The target is a DUF2493 domain-containing protein, with this sequence: MTGPYRVLVTGSRDWPASNVVWAALNNARDEALITGRSLVVVHGVCPTGADAQARDWCLTANGFVNGVTEEHHPANWRINGRRAGFIRNAHMVYLGADLCLAFIRNGSRGASHTAGLAEQAGIPVRRWTT

The starting nanobody (VHH), numbered sequentially along its chain, is: QVQLQESGGGLVQAGGSLRLSCAASGSNVNKRFITWYRQAPGKQREWVATMVFIGTKIYASSVEGRFTLSRDNAKNTVYLQMNSLKPEDTAVYYCNLETKTGEYWGQGTQVTVSS

Here is the predicted structure of the unmutated complex.
């Protein structure tokens, strides 16, 4: 018995193309529905870029179709300082996901690192680069 | 059941070194999040260093360059090597191990750095 279909979103804080993020999430939702699973979108709650665009998608989707939830993983900048983003990203991968969607602008180190961690953990990764 | 035992604390003069150990039972230390925290009397608990599940080591800025994490999988133990110790490093040091299902703490080991 499998739980919700968990999709990890990682991406550059300056990722420009929200339509790309939304298309990828639409596809992931279709995959969850085909398997009879609800969709959980896992992200780091960055106020810009792919995280913000994914959050906007989730809010819109819940307005029209139930079955999408978010799992938020904010970085603890007060506790972990400058490394908080990396620690938070590694934690999200550690908890596991069925799929990772990575939106990488100009070789962003944060998003690239998270995608690499996901691969090492055996999570399927789909990448978009600009 | 997961248990953690810290050891290696003690009294040391400023500039000295100590090596803390966190020995685990009931879970291996490989591919886990292992974190050291410290807490001085009357202060909030402070993050010191983390070894993430793939072995990458991250340090608080206050200890970077002076403290080093390592792991011995055969002994199921994580170490914190503390060099160039300062009086402000005085605290009880706690080891934390996170699995996918739970979080576990040791009882702490006292480090006292005299000037």
């Amino acid at each position: 018995m499998t739980g919700p279909y968990r999709v990890l979103v990682t991406g550059s804080r300056d990722w420009p193309a929200s339509n790309v993020v939304w298309a990828a999430l639409n596809n992931a939702r279709d995959e969850a529905l085909i398997t009879g699973r609800s969709l959980v979108v896992v992200h780091g709650v960055c106020p810009t870029g792919a995280d913000a665009q994914a959050r906007d998608w989730c809010l819109t989707a819940n307005g029209f179709v139930n079955g999408v939830t978010e799992e938020h993983h904010p970085a603890n900048w007060r506790i972990n300082g400058r490394r908080a983003g990396f620690i938070r990203n590694a934690h999200m991968v550690y908890l596991g996901a069925d799929l990772c969607l990575a939106f990488i602008r100009n070789g962003s180190r944060g998003a690239s690192h998270t995608a690499g961690l996901a691969e090492q953990a055996g999570i399927p990764v789909r990448r978009w680069t600009t | 059941q997961v248990q953690l035992q810290e050891s290696g604390g003690g009294l040391v003069q400023a500039g000295g070194s100590l090596r803390l150990s966190c020995a685990a039972s009931g879970s291996n230390v490989n591919k886990r999040f292992i974190t050291w925290y410290r807490q001085a009397p009357g202060k909030q608990r402070e993050w010191v260093a983390t070894m993430v599940f793939i072995g990458t080591k991250i340090y608080a800025s206050s200890v970077e360059g002076r403290f080093t994490l390592s792991r011995d999988n055969a002994k199921n133990t994580v170490y914190l090597q503390m060099n160039s110790l300062k009086p402000e490093d005085t605290a009880v040091y706690y080891c934390n191990l996170e699995t996918k299902t739970g979080e576990y703490w040791g009882q702490g080991t006292q480090v006292t750095v005299s000037s």

All structures and binding effects here are computed, and none has been measured.

## Trial 1: F33->W

Replacing the binder's F33, in CDR1, with tryptophan makes computed binding go up. Phenylalanine sits against A90, H91 and Y94 on a target helix, and tryptophan keeps these contacts while reaching I87. The broader ring probably covers this largely nonpolar patch more fully. Although the binder's V52 eases off target A90 and its K100 eases off target Y94, W33 is carried forward.

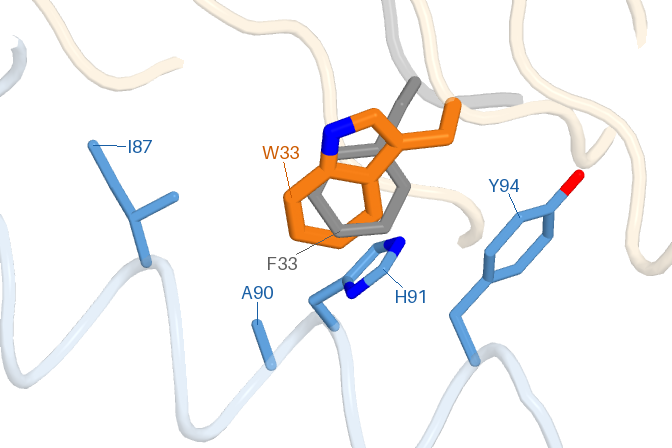
F33->W beside target I87, A90, H91 and Y94, with the old side chain gray, the new one orange and target residues blue. In every panel, a dashed line is a polar contact in that particular model; a bond that most other predictions lack is treated as absent in the text.

## Trial 2: K100->Y

With K100->Y in CDR3, computed binding goes down sharply from the best design so far. Lysine only grazes target Y94 and L95, and the variant has no reliable predicted pose. A rigid ring may fit this edge of the interface less well than a flexible, charged chain.

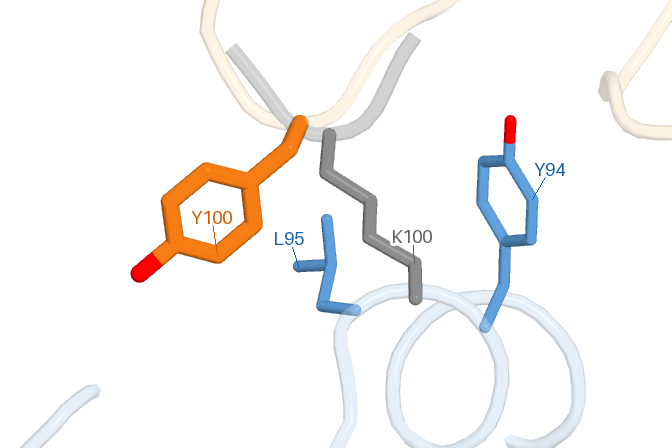
K100->Y near target Y94 and L95, overlaid on the earlier design's pose.

## Trial 3: W33->F and K100->R

Combining W33->F with K100->R sends computed binding down. Arginine lies against target Y94 and hydrogen-bonds to its backbone, and the binder's V52 regains target A90. Phenylalanine touches the same target residues as tryptophan, even I87, so the contacts alone don't explain the drop. Trial 1 suggests the smaller ring is a cost, but arginine's own effect isn't isolated.

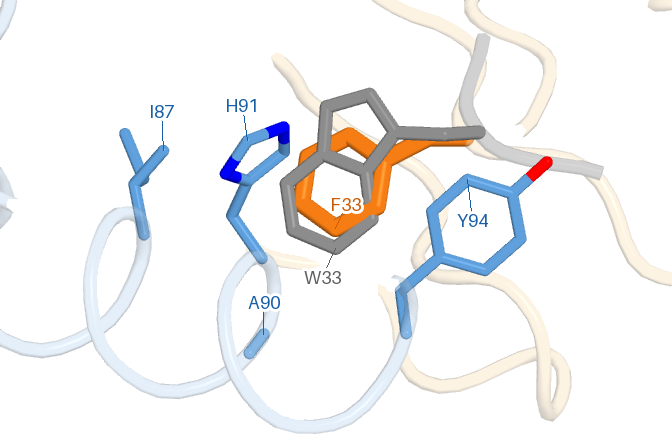
W33->F beside target I87, A90, H91 and Y94.

## Trial 4: T99->G

T99->G, in CDR3, takes computed binding a long way down. Threonine only brushes target Y94, so there is little direct contact to lose, yet the variant has no dependable pose. Glycine may loosen the loop next to the binder's E98, which hydrogen-bonds to the target.

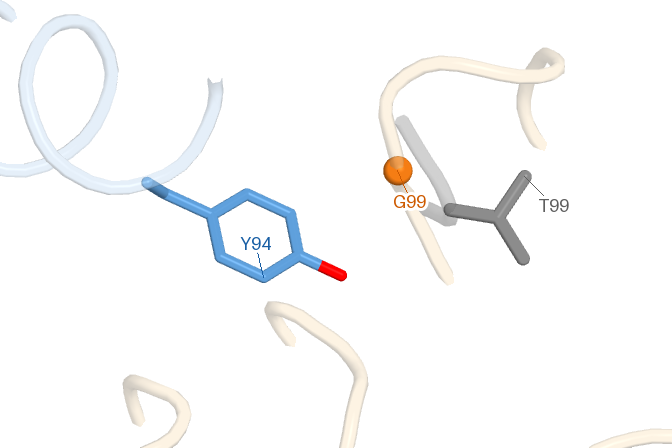
T99->G near target Y94, overlaid on the earlier design's pose.

## Trial 5: K100->I

Computed binding goes down steeply with K100->I, and no convincing pose emerges. Lysine's faint contact with target Y94 and L95 hardly accounts for that. Since tyrosine and isoleucine both lose the pose while the arginine variant keeps one, a long, positively charged side chain may matter here.

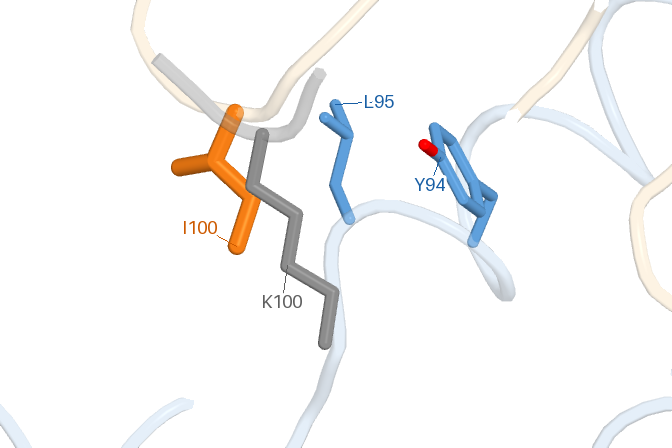
K100->I near target Y94 and L95, overlaid on the earlier design's pose.

## Trial 6: V52->L and F53->M

The CDR2 replacements V52->L and F53->M bring computed binding far down. Beforehand, valine just reaches target A90, while phenylalanine rests on target V93, Y94 and A121. Both new residues are hydrophobic, but one branches differently and the other lacks a ring. Either change of shape could explain why the complex can't be placed reliably.

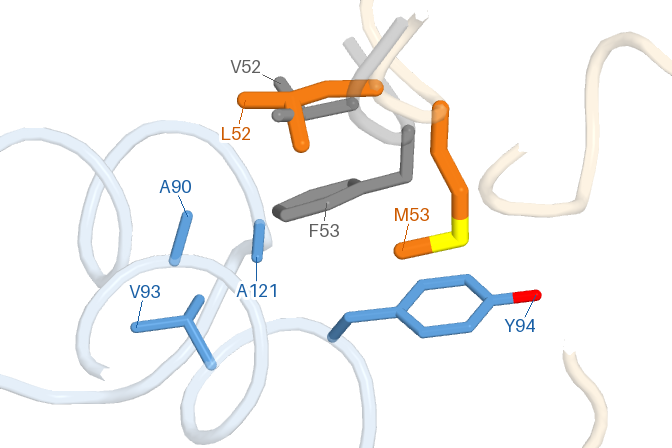
V52->L and F53->M near target A90, V93, Y94 and A121, overlaid on the earlier design's pose.

## Trial 7: F53->P and T99->S

When F53->P is paired with T99->S, computed binding goes down heavily and the pose is uncertain. Proline removes the ring covering target V93, Y94 and A121 and constrains the CDR2 backbone. Serine takes a methyl group from a residue that only skims target Y94. The first looks more disruptive, but this trial can't separate them.

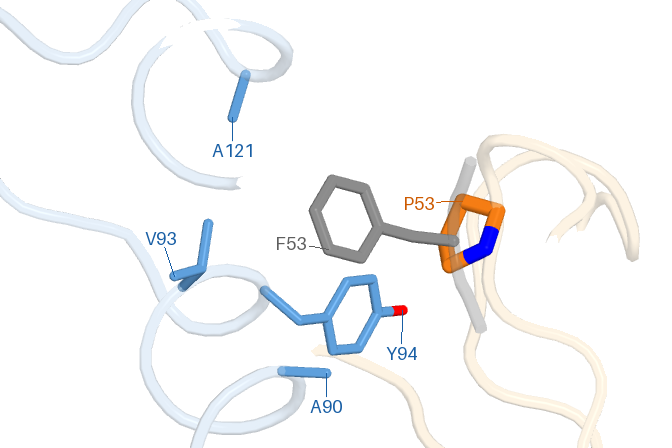
F53->P near target A90, V93, Y94 and A121, overlaid on the earlier design's pose.

## Trial 8: W33->T and K100->V

W33->T together with K100->V makes computed binding go down by a wide margin. Threonine is too small to span target I87, A90, H91 and Y94 as tryptophan does, and valine removes the positive charge near target Y94 and L95. No trustworthy pose results, and both replacements may contribute.

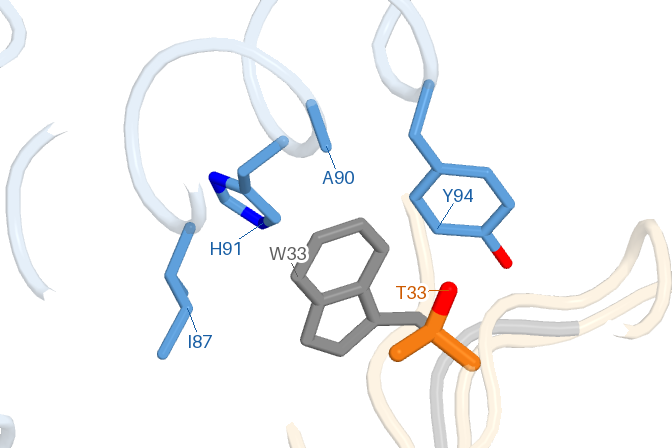
W33->T near target I87, A90, H91 and Y94, overlaid on the earlier design's pose.

## Trial 9: V52->T

On its own, V52->T drives computed binding sharply down, leaving no settled pose. Threonine has nearly valine's shape, with a hydroxyl in place of a methyl. Valine's contact with target A90 is slight, so the likely problem is a polar group in hydrophobic surroundings, either at the interface or within CDR2.

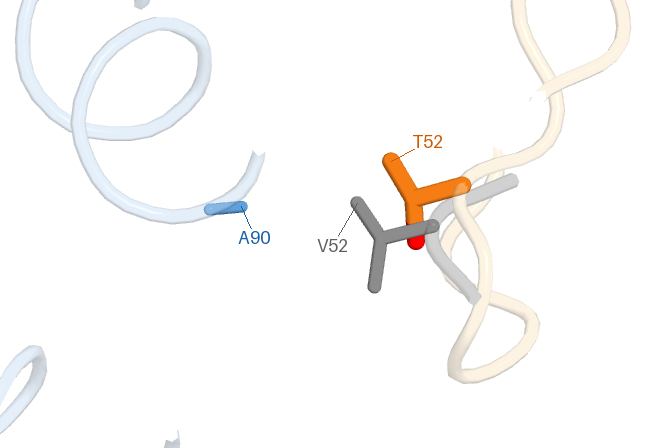
V52->T beside target A90.

## Trial 10: F53->V

Computed binding goes far down with F53->V, and the model can't position the binder with confidence. This isolates position 53, where hydrophobicity alone appears insufficient. Valine probably lacks the reach and flat face that let phenylalanine bridge target V93, Y94 and A121.

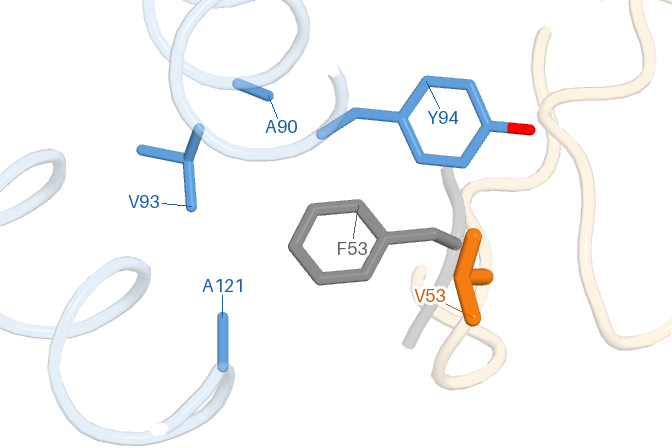
F53->V near target A90, V93, Y94 and A121, overlaid on the earlier design's pose.

## Trial 11: E98->Y and K100->V

The CDR3 pair E98->Y and K100->V pulls computed binding steeply down. Glutamate lies against target H91, hydrogen-bonds to it, and also makes a backbone hydrogen bond with target Y94. Tyrosine is unlikely to reproduce that geometry. However, position 100 has already proved sensitive, so the missing pose can't be pinned on position 98.

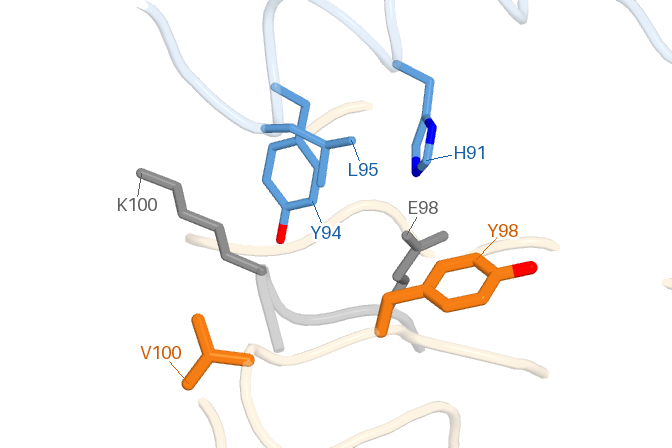
E98->Y and K100->V near target H91, Y94 and L95, overlaid on the earlier design's pose.

## Trial 12: W33->L and T99->W

With W33->L and T99->W, computed binding goes down markedly and no credible pose remains. Leucine offers target I87, A90, H91 and Y94 less surface than tryptophan does. The new ring at 99 replaces a small residue at the fringe of target Y94 and may crowd CDR3. Their separate effects are unknown.

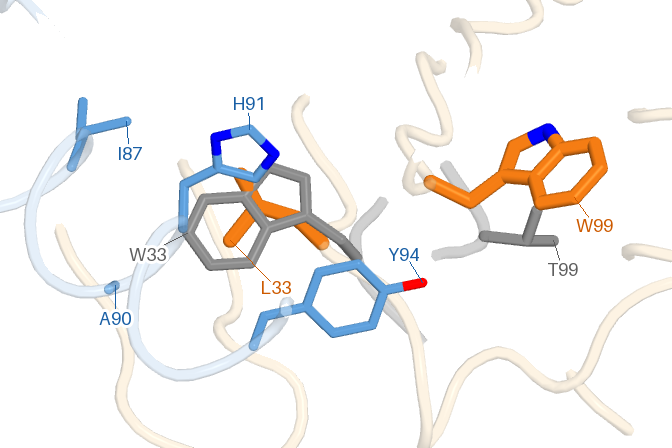
W33->L and T99->W beside target I87, A90, H91 and Y94.

## Trial 13: F53->I and E98->V

F53->I combined with E98->V sends computed binding far down, with no reliable placement on the target. Isoleucine gives up the aromatic contact with target V93, Y94 and A121, and valine's side chain can't hydrogen-bond to target H91. Given trial 10, losing the ring might be enough by itself.

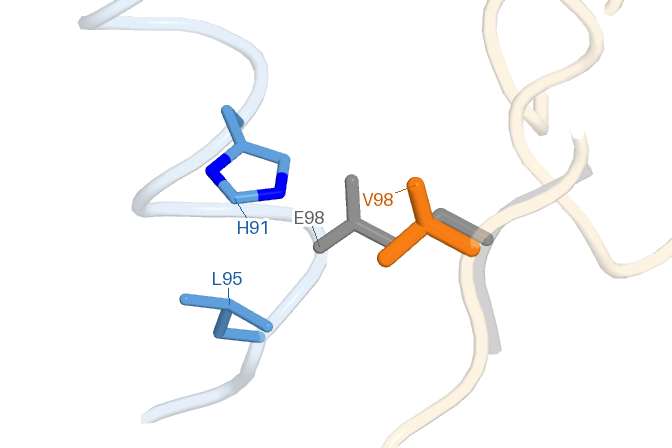
E98->V near target H91 and L95, overlaid on the earlier design's pose.

## Trial 14: R32->K and I58->V

Making R32->K in CDR1 and I58->V in CDR2 moves computed binding up. Position 32 stays positive and still only grazes target Y94. Position 58 keeps target I87 but trades target R83 for F86, and the binder's V52 settles onto target A90. The shorter valine may let CDR2 sit closer to the helix's hydrophobic face, though neither replacement is tested alone here. Both join W33 in the best design so far.

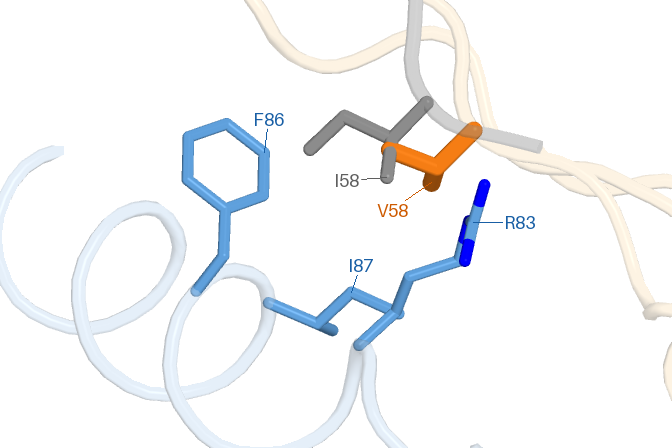
I58->V beside target R83, F86 and I87.

## Trial 15: V52->I and K57->T

Computed binding goes up with the CDR2 replacements V52->I and K57->T. Valine by now touches target F86 and A90, and isoleucine extends this to target L117. Position 57 has no lasting target contact before or after. Elsewhere, the binder's W47 picks up target I79, while its T56 loses target F86.

Isoleucine keeps valine's branching near the backbone, unlike leucine, and stays nonpolar, unlike threonine. That makes it a plausible source of the gain, though an indirect effect from T57 is possible. Both are carried forward.

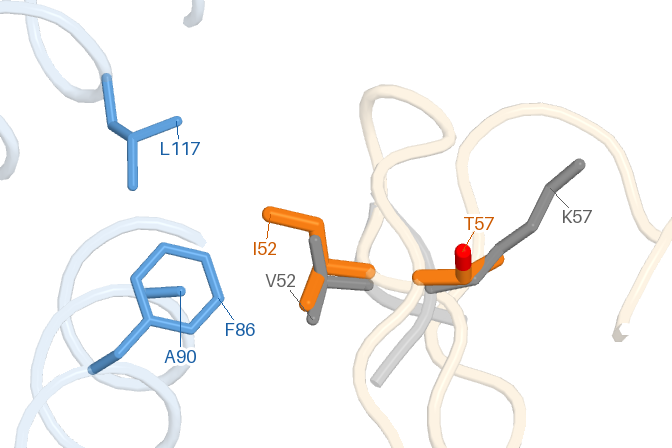
V52->I and K57->T, shown with target F86, A90 and L117.

## Trial 16: K32->R

Reverting with K32->R leaves computed binding about level with the best design so far, so lysine stays. Both side chains only brush target Y94, and the binder's W47 losing target I79 has no clear cost. This suggests that I58->V supplies the gain in trial 14, although the comparison is made in a later design.

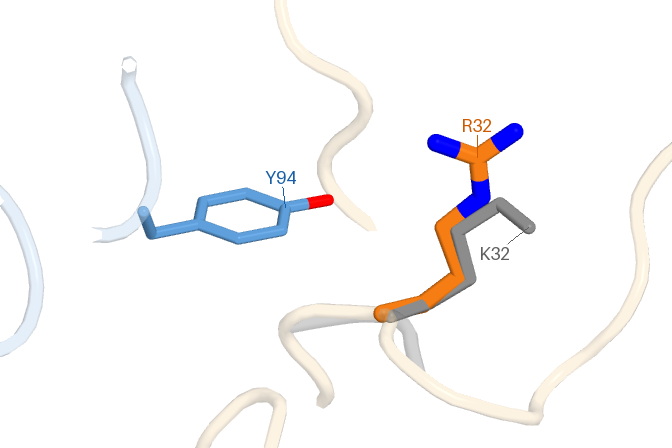
K32->R beside target Y94.

## What the predictions favor

The best design overall comes from trial 15 and carries R32->K, F33->W, V52->I, K57->T and I58->V. Its computed binding is far up on the starting design, and its interface is confidently predicted.

Its sequence is: QVQLQESGGGLVQAGGSLRLSCAASGSNVNKKWITWYRQAPGKQREWVATMIFIGTTVYASSVEGRFTLSRDNAKNTVYLQMNSLKPEDTAVYYCNLETKTGEYWGQGTQVTVSS

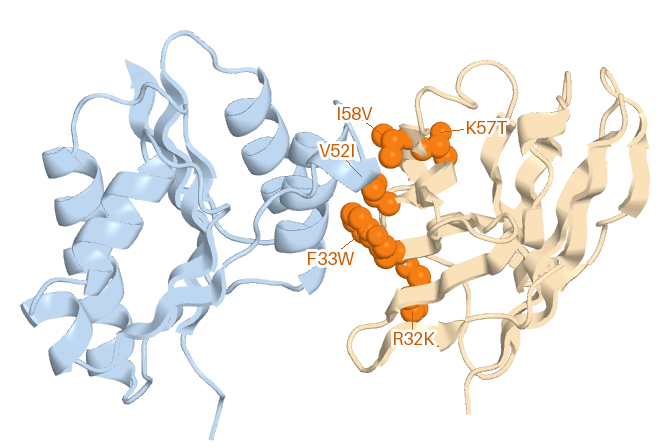
The final complex, with the target pale blue, the binder pale orange and side chains that differ from the start as orange spheres.

The predictions favor hydrophobic coverage of the target's helical surface from F86 to Y94 and the neighboring L117 and A121. On the binder, that means a large aromatic at 33, preferably tryptophan, and phenylalanine at 53. Compact, branched, nonpolar residues fill in around them, with isoleucine at 52 and valine at 58, while the untested I54 meets target L117.

The binder's E98 hydrogen-bonds with target H91 and Y94 and looks worth keeping, although it is never replaced alone. The framework contributes too, again untested: W47 lies on target I79, N80, R83 and I87, Q44 hydrogen-bonds to target R78, and E64 forms salt bridges with target R82 and R83.

The predictions argue against losing the ring at binder position 33 or 53, putting a polar group at 52, using glycine at 99, or placing tyrosine or isoleucine at 100. Light contact is no guarantee that a position is free to change: 32 accepts either lysine or arginine, but T99 and K100 are best left in place.